The target was ferrous iron transport protein A from Actinomycetota.

Target sequence: MGPRHGQGKHSAGRRNSEVVRLGDLKPGTTGTIQRLSCNRRLRRRLMNMGVVAGTPFEIERVAPLGDPVELKLKDFHLTLRNEEAGDIWVEVDDE

Starting nanobody, numbered sequentially along the chain: DVQLVESGGGLVNPGGSLRLSCAASGRTISNDDMGWFRQAPGKEREFVVAILPGDITLDAVSLEGRFTISRDNAKNTVYLQINSLRPEDTAVYYCASWKLSYGISPSDTSFVDYWGQGTLVTVSS

Here is the predicted structure of the unmutated complex.
Amino acid sequence: MGPRHGQGKHSAGRRNSEVVRLGDLKPGTTGTIQRLSCNRRLRRRLMNMGVVAGTPFEIERVAPLGDPVELKLKDFHLTLRNEEAGDIWVEVDDE
Amino acid sequence: DVQLVESGGGLVNPGGSLRLSCAASGRTISNDDMGWFRQAPGKEREFVVAILPGDITLDAVSLEGRFTISRDNAKNTVYLQINSLRPEDTAVYYCASWKLSYGISPSDTSFVDYWGQGTLVTVSS
Repeated sequence: MGPRHGQGKHSAGRRNSEVVRLGDLKPGTTGTIQRLSCNRRLRRRLMNMGVVAGTPFEIERVAPLGDPVELKLKDFHLTLRNEEAGDIWVEVDDE
Repeated sequence: DVQLVESGGGLVNPGGSLRLSCAASGRTISNDDMGWFRQAPGKEREFVVAILPGDITLDAVSLEGRFTISRDNAKNTVYLQINSLRPEDTAVYYCASWKLSYGISPSDTSFVDYWGQGTLVTVSS
């Protein structure tokens, strides 16, 4: 048995300051993709398009009812329904 | 065998609009990724738009949203709507089809399973 960790030990985690759902963002927001928690079929398609952790994006348009959402990537615009956008987690840039 | 047949090309004035069609035969395309590419004189074939199952679409940023793809599964056909045409849009437009693949690249078309013969769009100046 190793010794016990019994002392106060709230160490500050090194976290991205804000990881949020893509579908909750407003036009003009920029950031990077953190992870895809969508279903396997959609995840494969997005990864095949180069949408992976670390991919930069900008929210270009959100229709008045929040659906669909258009994001700008380096080489193409990607238009998603809100339900797909809600399964994409991103880090928002510090601006 | 699988055939993709484009139609709707022609001569158009700048600022005009055009709709291209791509009728597929020999295969039901409802589960395929479908897209349009173009090749201007002296240039490489380049990506324009794609449609994936679930109404997910992509369009090339350089084309400024002027190109829209749609699909009619009952007619086994995809469409390309081109708006605000410019002389620089003069090209042969190709319909393309592929299975869910290991990558889509704007500059590398080796993933494409089937190509149409192309339809010429000429935008006068």

All structures and binding outcomes described here were computed, not measured.

The first mutant put methionine in place of Leu52 and threonine in place of Leu58, both in the binder's CDR2. Both leucines had rested on target Met49, and Leu58 also on Phe76 and Leu78. This binder was predicted to fall far short of the starting design, which remained the incumbent. It had no reliable pose, but a short, polar threonine plausibly covered that greasy patch poorly.

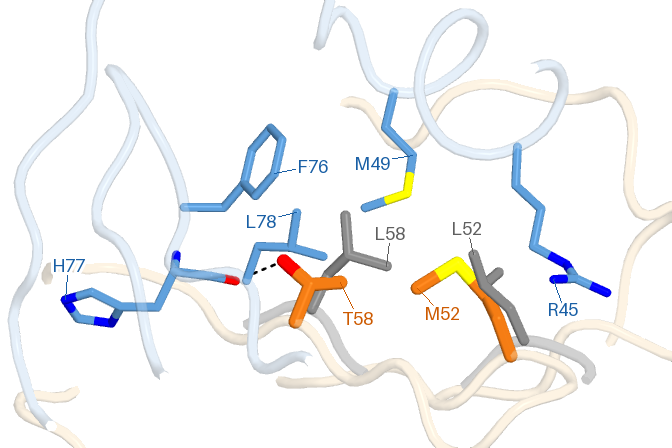
Methionine at 52 and threonine at 58 near target Met49, Phe76 and Leu78, with old side chains gray, new ones orange and target residues blue. Only one of the repeated predictions is pictured each time, with dashes for its possible hydrogen bonds; a bond that most other predictions lack is treated as absent in the text.

In CDR3 came isoleucine in place of Ser101, whose backbone hydrogen-bonded to target Asn48, and tryptophan in place of Tyr102, which grazed it. The predicted verdict was neutral, and the incumbent stayed. Trp102 reached target Arg44, perhaps offsetting the lost hydrogen bond and the binder's lost Pro106 contact with target Asp75.

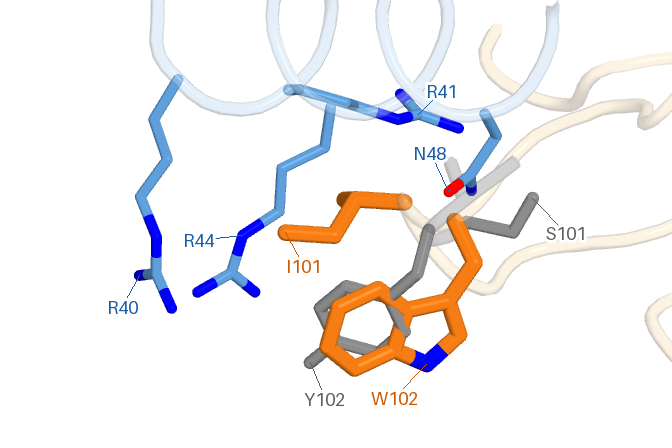
Isoleucine at 101 and tryptophan at 102 near target Arg44 and Asn48, with the old binder overlaid on the new pose.

Next were arginine in place of Gly103 and proline in place of Ile104, two CDR3 residues that only brushed target Asn48. I read the prediction as a non-event, and neither was kept. Pro104 found target Phe76, apparently to little effect, while Arg103 stayed peripheral.

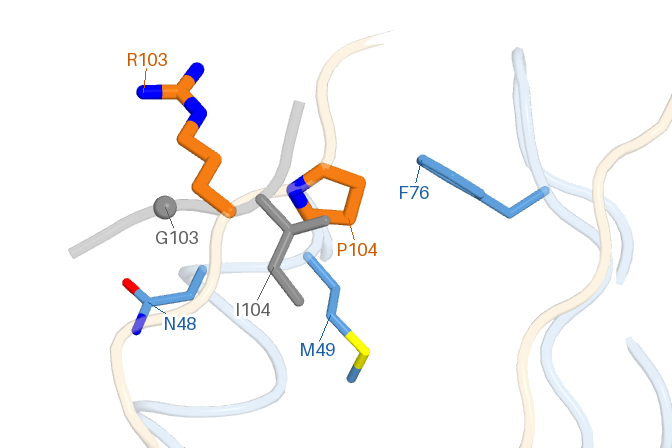
Arginine at 103 and proline at 104 near target Asn48, Met49 and Phe76.

Tryptophan in place of Asp59 came with tyrosine in place of Ser101. The serine had bonded to target Asn48; the aspartate had bonded to target His77, though close to the like-charged Glu70. Predicted binding was sharply down against the incumbent. No dependable pose emerged to show which bulky ring was responsible, if not both.

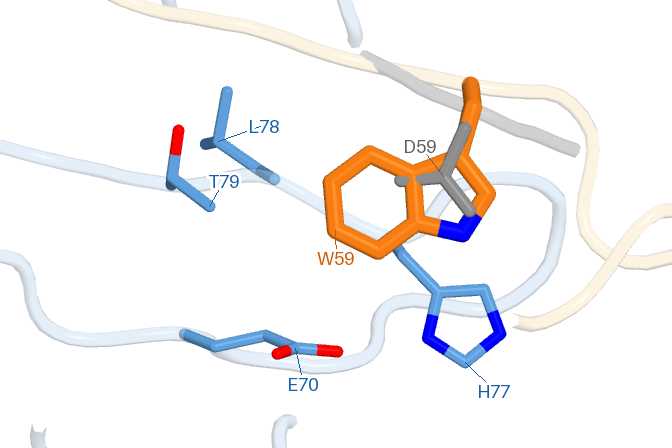
Tryptophan at 59 near target Glu70 and His77.

Another mutant had glycine in place of Leu52, asparagine in place of Ser101 and tryptophan in place of Tyr102, at sites touching target Met49 and Asn48. Its computed affinity came out behind. The pose was uncertain, though glycine would have left nothing to cover Met49.

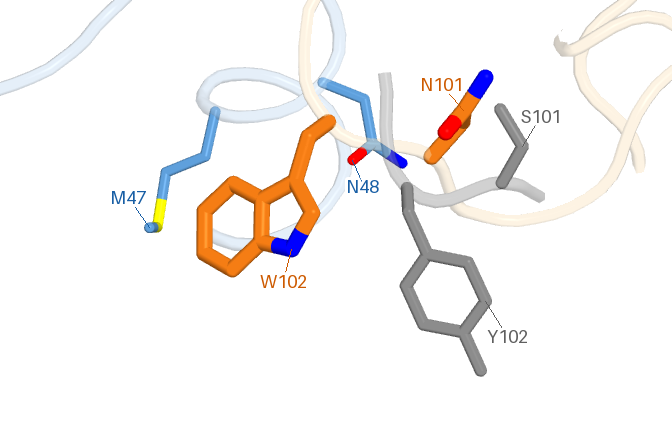
Asparagine at 101 and tryptophan at 102 near target Met47 and Asn48.

Tyrosine in place of Pro53, lysine in place of Leu58 and leucine in place of Ser101 altered contacts with target Arg45, the hydrophobic patch and Asn48, respectively. In silico, these swaps lowered affinity greatly. There was no convincing pose, but burying a lysine's charge among nonpolar side chains would likely be costly.

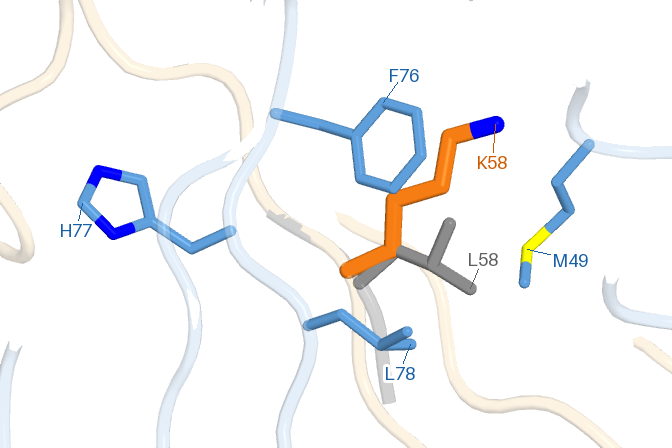
Lysine at 58 near target Met49, Phe76 and Leu78.

Tryptophan in place of Leu52, on target Met49, was paired with phenylalanine in place of Asp59, on target His77. This binder was predicted to roughly match the incumbent and was not adopted. Trp52 spread over target Leu42, Arg45, Leu46 and Met49, and Phe59 kept the backbone bond to His77. The extra packing may have been offset by losing the other His77 hydrogen bond and the contact from binder Pro106.

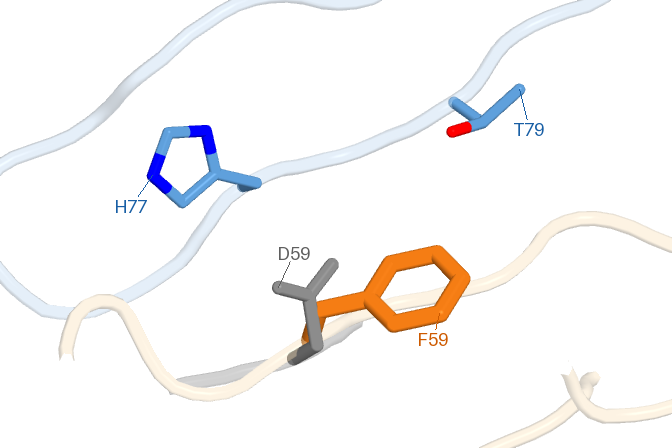
Phenylalanine at 59 near target His77 and Thr79.

Then came tryptophan in place of Ile56, tryptophan in place of Asp59 and histidine in place of Gly103. Ile56 had nestled against target Leu42 and Leu80, while the others met His77 and Asn48. The computed verdict was strongly unfavorable. Two tryptophans may have crowded CDR2, though no trustworthy pose was available to check.

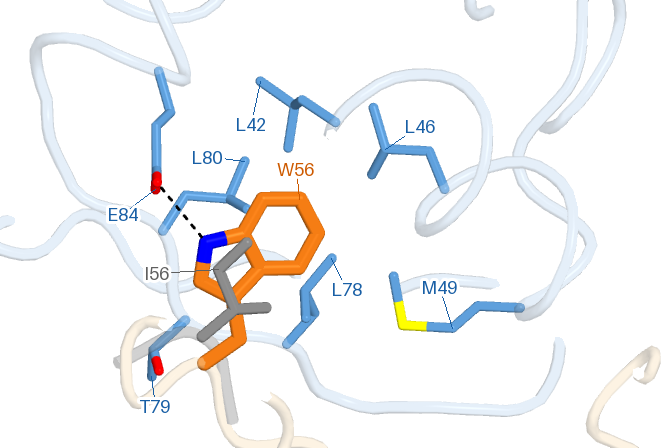
Tryptophan at 56 near target Leu42, Leu78 and Leu80.

Aspartate in place of Leu52 and methionine in place of Tyr102 changed the contact with target Met49 and the glancing one with Asn48. I took the prediction as a loss for binding. The pose was unresolved, but a carboxylate seemed a poor partner for Met49.

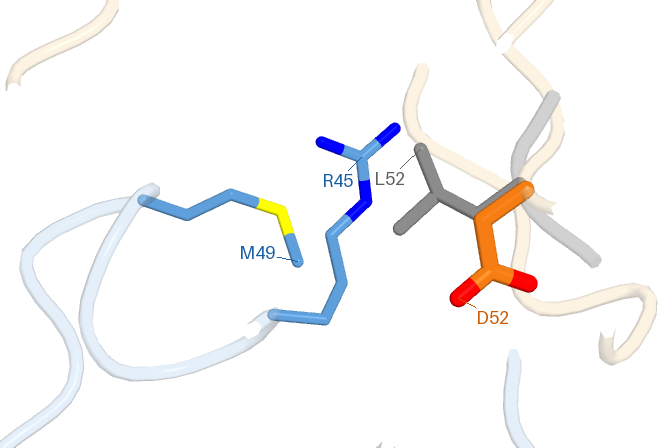
Aspartate at 52 near target Arg45 and Met49.

The next mutant had glycine in place of Asp59, valine in place of Ile104 and arginine in place of Pro106, which had met target His77, Asn48 and Asp75, respectively. Modelled binding was far down. With no credible pose, the contacts offered no explanation.

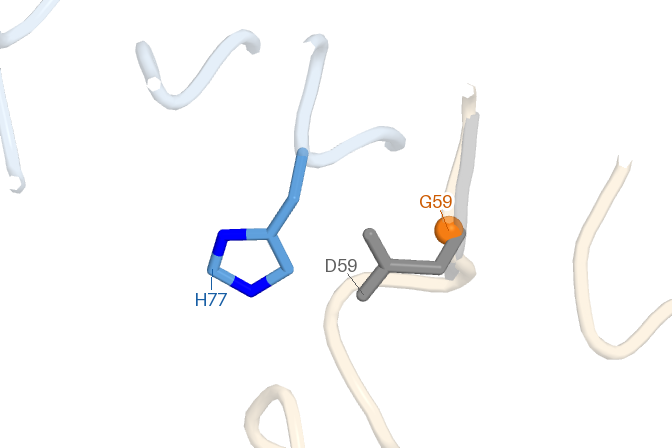
Glycine at 59 beside target His77.

Arginine in place of Ser101 and proline in place of Tyr102 revisited the pair beside target Asn48. Predicted affinity came out ahead, and this mutant became the incumbent. Arg101 kept the backbone bond to Asn48, and Pro102 only skimmed target Arg44 and Asn48. So little changed that the contacts did not explain the gain; proline may have stiffened the loop helpfully.

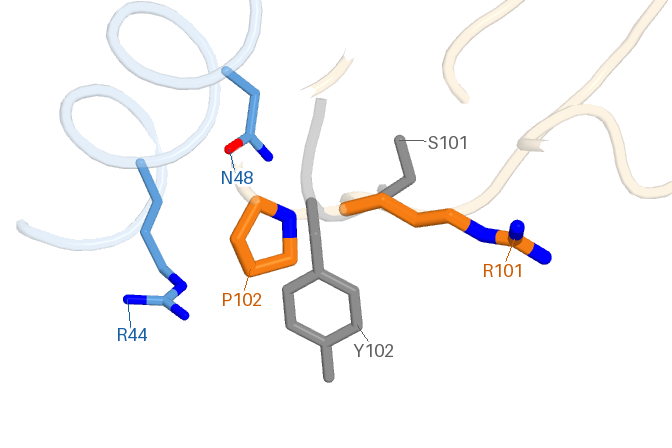
Arginine at 101 and proline at 102 near target Arg44 and Asn48.

Histidine in place of Asp33, in CDR1, came with serine in place of Arg101. They had made a salt bridge to target Arg45 and the backbone bond to Asn48, respectively. In silico, affinity dropped steeply, and no firm pose remained. Serine had supported a pose before, so I suspected the lost salt bridge.

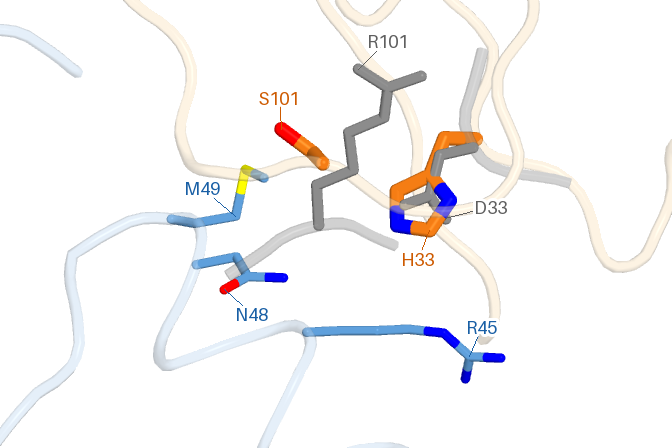
Histidine at 33 and serine at 101 near target Arg45 and Asn48.

Glutamate in place of Thr57, whose backbone paired with target Thr79, accompanied phenylalanine in place of Pro106, by now hardly touching target Asp75. This binder was predicted to outperform the incumbent, and replaced it. Glu57 kept the pairing, while Phe106 settled on target Met49 and Phe76, plausibly burying more hydrophobic surface. Binder Asn31 and Pro53 also reached target Arg41, and Ile104 gained a backbone bond to Asn48, though binder Val61 lost its own to Asp75.

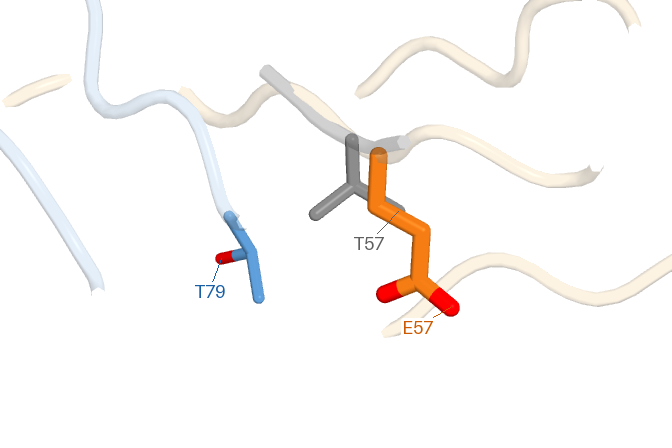
Glutamate at 57 beside target Thr79.

Valine in place of Pro53, which lay against target Arg41 and Arg45, was tried with glutamate in place of Gly54, which had no steady partner. The predicted verdict was heavily unfavorable. Glu54 formed a salt bridge with Arg45, but Val53 scarcely reached it, and the binder's hydrogen bonds from Asn31 and Arg101 disappeared. The native proline and glycine may have set the shape of this turn.

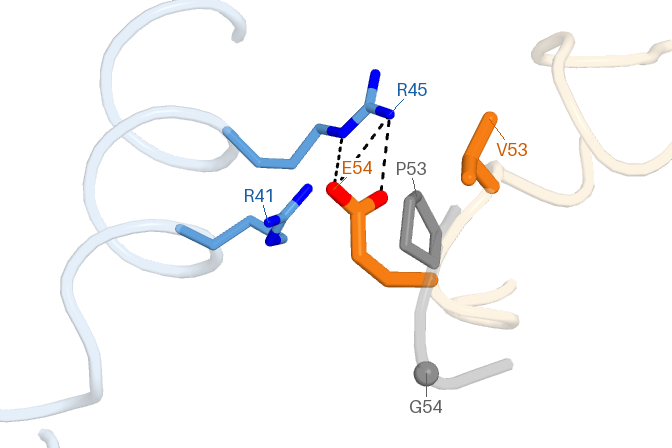
Valine at 53 and glutamate at 54 near target Arg41 and Arg45.

Next came alanine in place of Leu58, on the hydrophobic patch, and phenylalanine in place of Ile104, on target Asn48 and Met49. I read the prediction as a large loss. Ala58 held only target Phe76, and Phe104 shifted to target Gly50, giving up its backbone bond. Both changes probably loosened the grip around Met49.

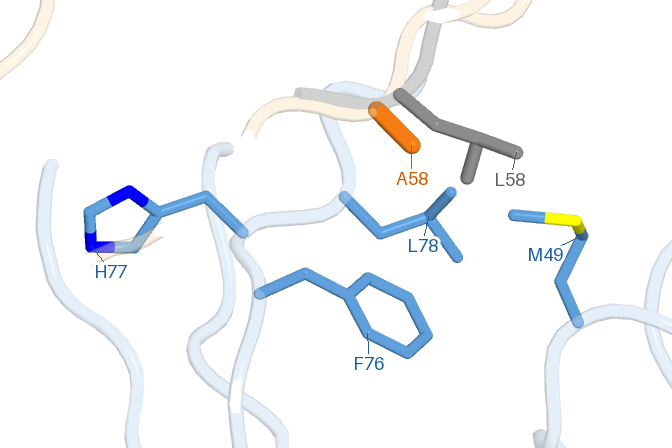
Alanine at 58 near target Met49, Phe76 and Leu78.

Three CDR2 swaps followed: tyrosine in place of Leu52, isoleucine in place of Glu57 and glycine in place of Asp59. The old residues had met target Arg45, Thr79 and His77, respectively. Predicted binding was far up, making this the incumbent. Tyr52 spanned Arg45 and Met49, both backbone pairings survived, and framework residues Phe47 and Val61 gained contacts with target Phe76 and Asp75, although Asn31 and Pro53 let go of target Arg41. Isoleucine suits an extended strand, and glycine removed a negative charge near target Glu70, but no swap could be credited alone. Evidently Gly59 could be accommodated, despite its earlier showing with different partners.

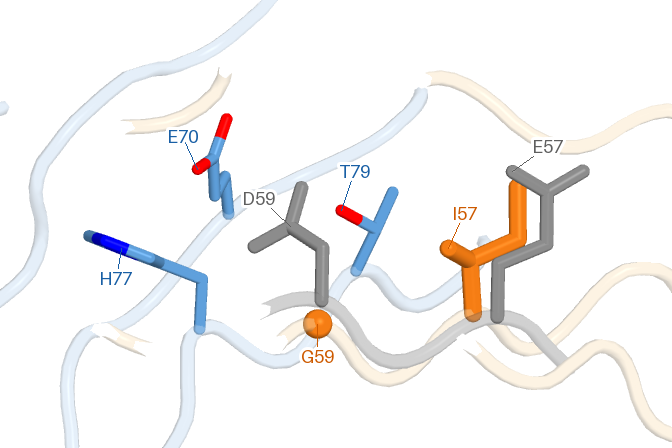
Isoleucine at 57 and glycine at 59 near target Glu70, His77 and Thr79.

Leucine in place of Tyr52, alanine in place of Leu58 and phenylalanine in place of Ile104 changed contacts with target Arg45, the hydrophobic patch and Asn48. Computed affinity came out far behind. Leu52 retained the tyrosine's partners and Phe104 gained contacts, but Ala58 again lost target Met49 and Leu78, and the framework's hold weakened. An underfilled patch seemed the likeliest cause.

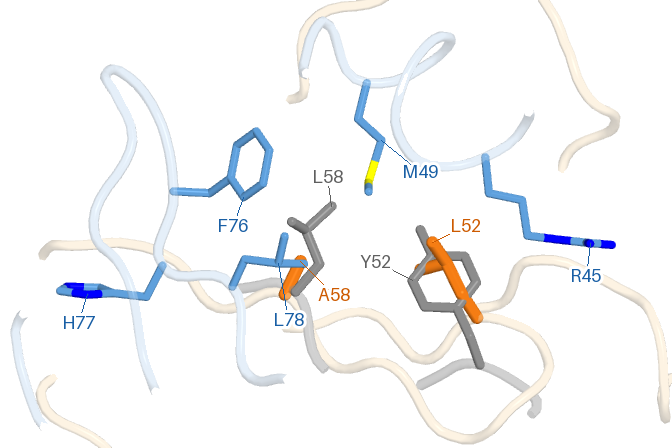
Leucine at 52 and alanine at 58 near target Arg45, Met49, Phe76 and Leu78.

Valine in place of Pro53, on target Arg45, was combined with threonine in place of Ile57, paired with target Thr79. In silico, the pair cut affinity sharply. Thr57 added a hydrogen bond to Thr79, but Val53 again fell away from Arg45, suggesting that the proline's fit mattered.

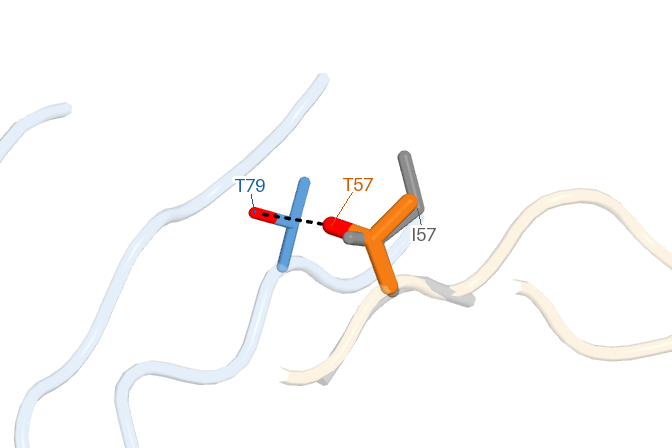
Threonine at 57 beside target Thr79.

Threonine in place of Ile57, opposite target Thr79, was also tried with phenylalanine in place of Ile104, on target Asn48. This binder was predicted to trail the incumbent by a wide margin. Both contacts persisted and the extra Thr79 hydrogen bond returned, so the contacts did not account for the drop.

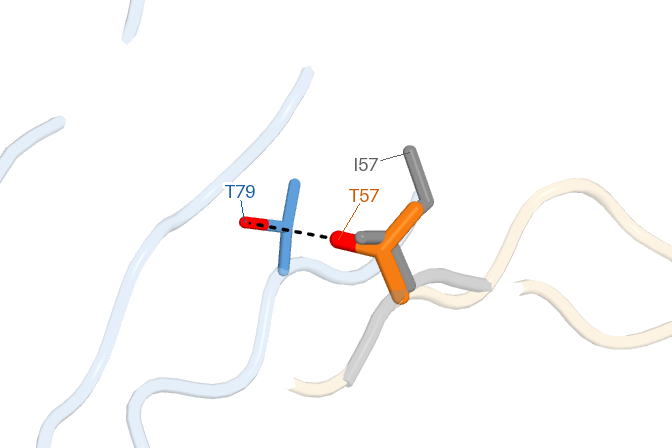
Threonine at 57, in this mutant, next to target Thr79.

The best design carried Tyr52, Ile57, Gly59, Arg101, Pro102 and Phe106. It was predicted to bind far better than the start, with a confidently modelled interface.

Final sequence: DVQLVESGGGLVNPGGSLRLSCAASGRTISNDDMGWFRQAPGKEREFVVAIYPGDIILGAVSLEGRFTISRDNAKNTVYLQINSLRPEDTAVYYCASWKLRPGISFSDTSFVDYWGQGTLVTVSS

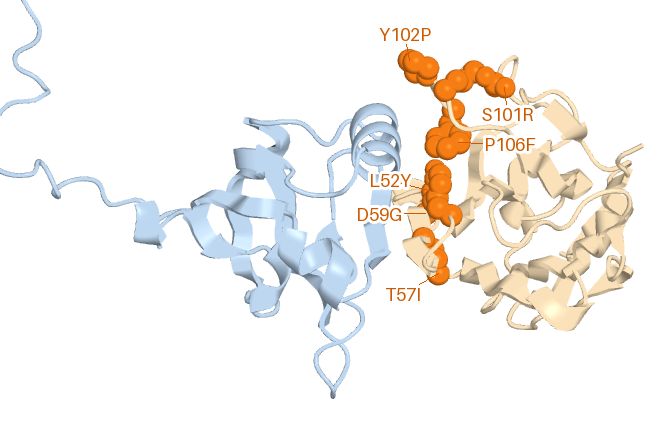
The final complex, with the target pale blue, the binder pale orange and side chains that differ from the start as orange spheres.

The predictions favored a CDR2 that paired its backbone with the target's strand, binder 57 with Thr79, 59 with His77 and framework Val61 with Asp75. They favored isoleucine at 57 and glycine at 59, at least alongside Tyr52. Hydrophobic side chains did the packing: binder Leu58 on target Met49, Phe76 and Leu78, Ile56 on Leu42 and Leu80, and Phe47 and Phe106 on Phe76. Target Arg45 was best served by the binder's Asp33 salt bridge, with Pro53, Leu100 and an aromatic ring at 52 alongside. Target Asn48 took backbone bonds from binder Arg101 and Gly103, in a loop that also held Pro102 and Ile104.

The predictions disfavored small or polar residues at binder 58, glycine or aspartate at 52, tryptophan at 56 or 59, phenylalanine at 104, and replacing Asp33 or Pro53, though each was tested only alongside other swaps. An added salt bridge or hydrogen bond did not rescue mutants that gave up close packing.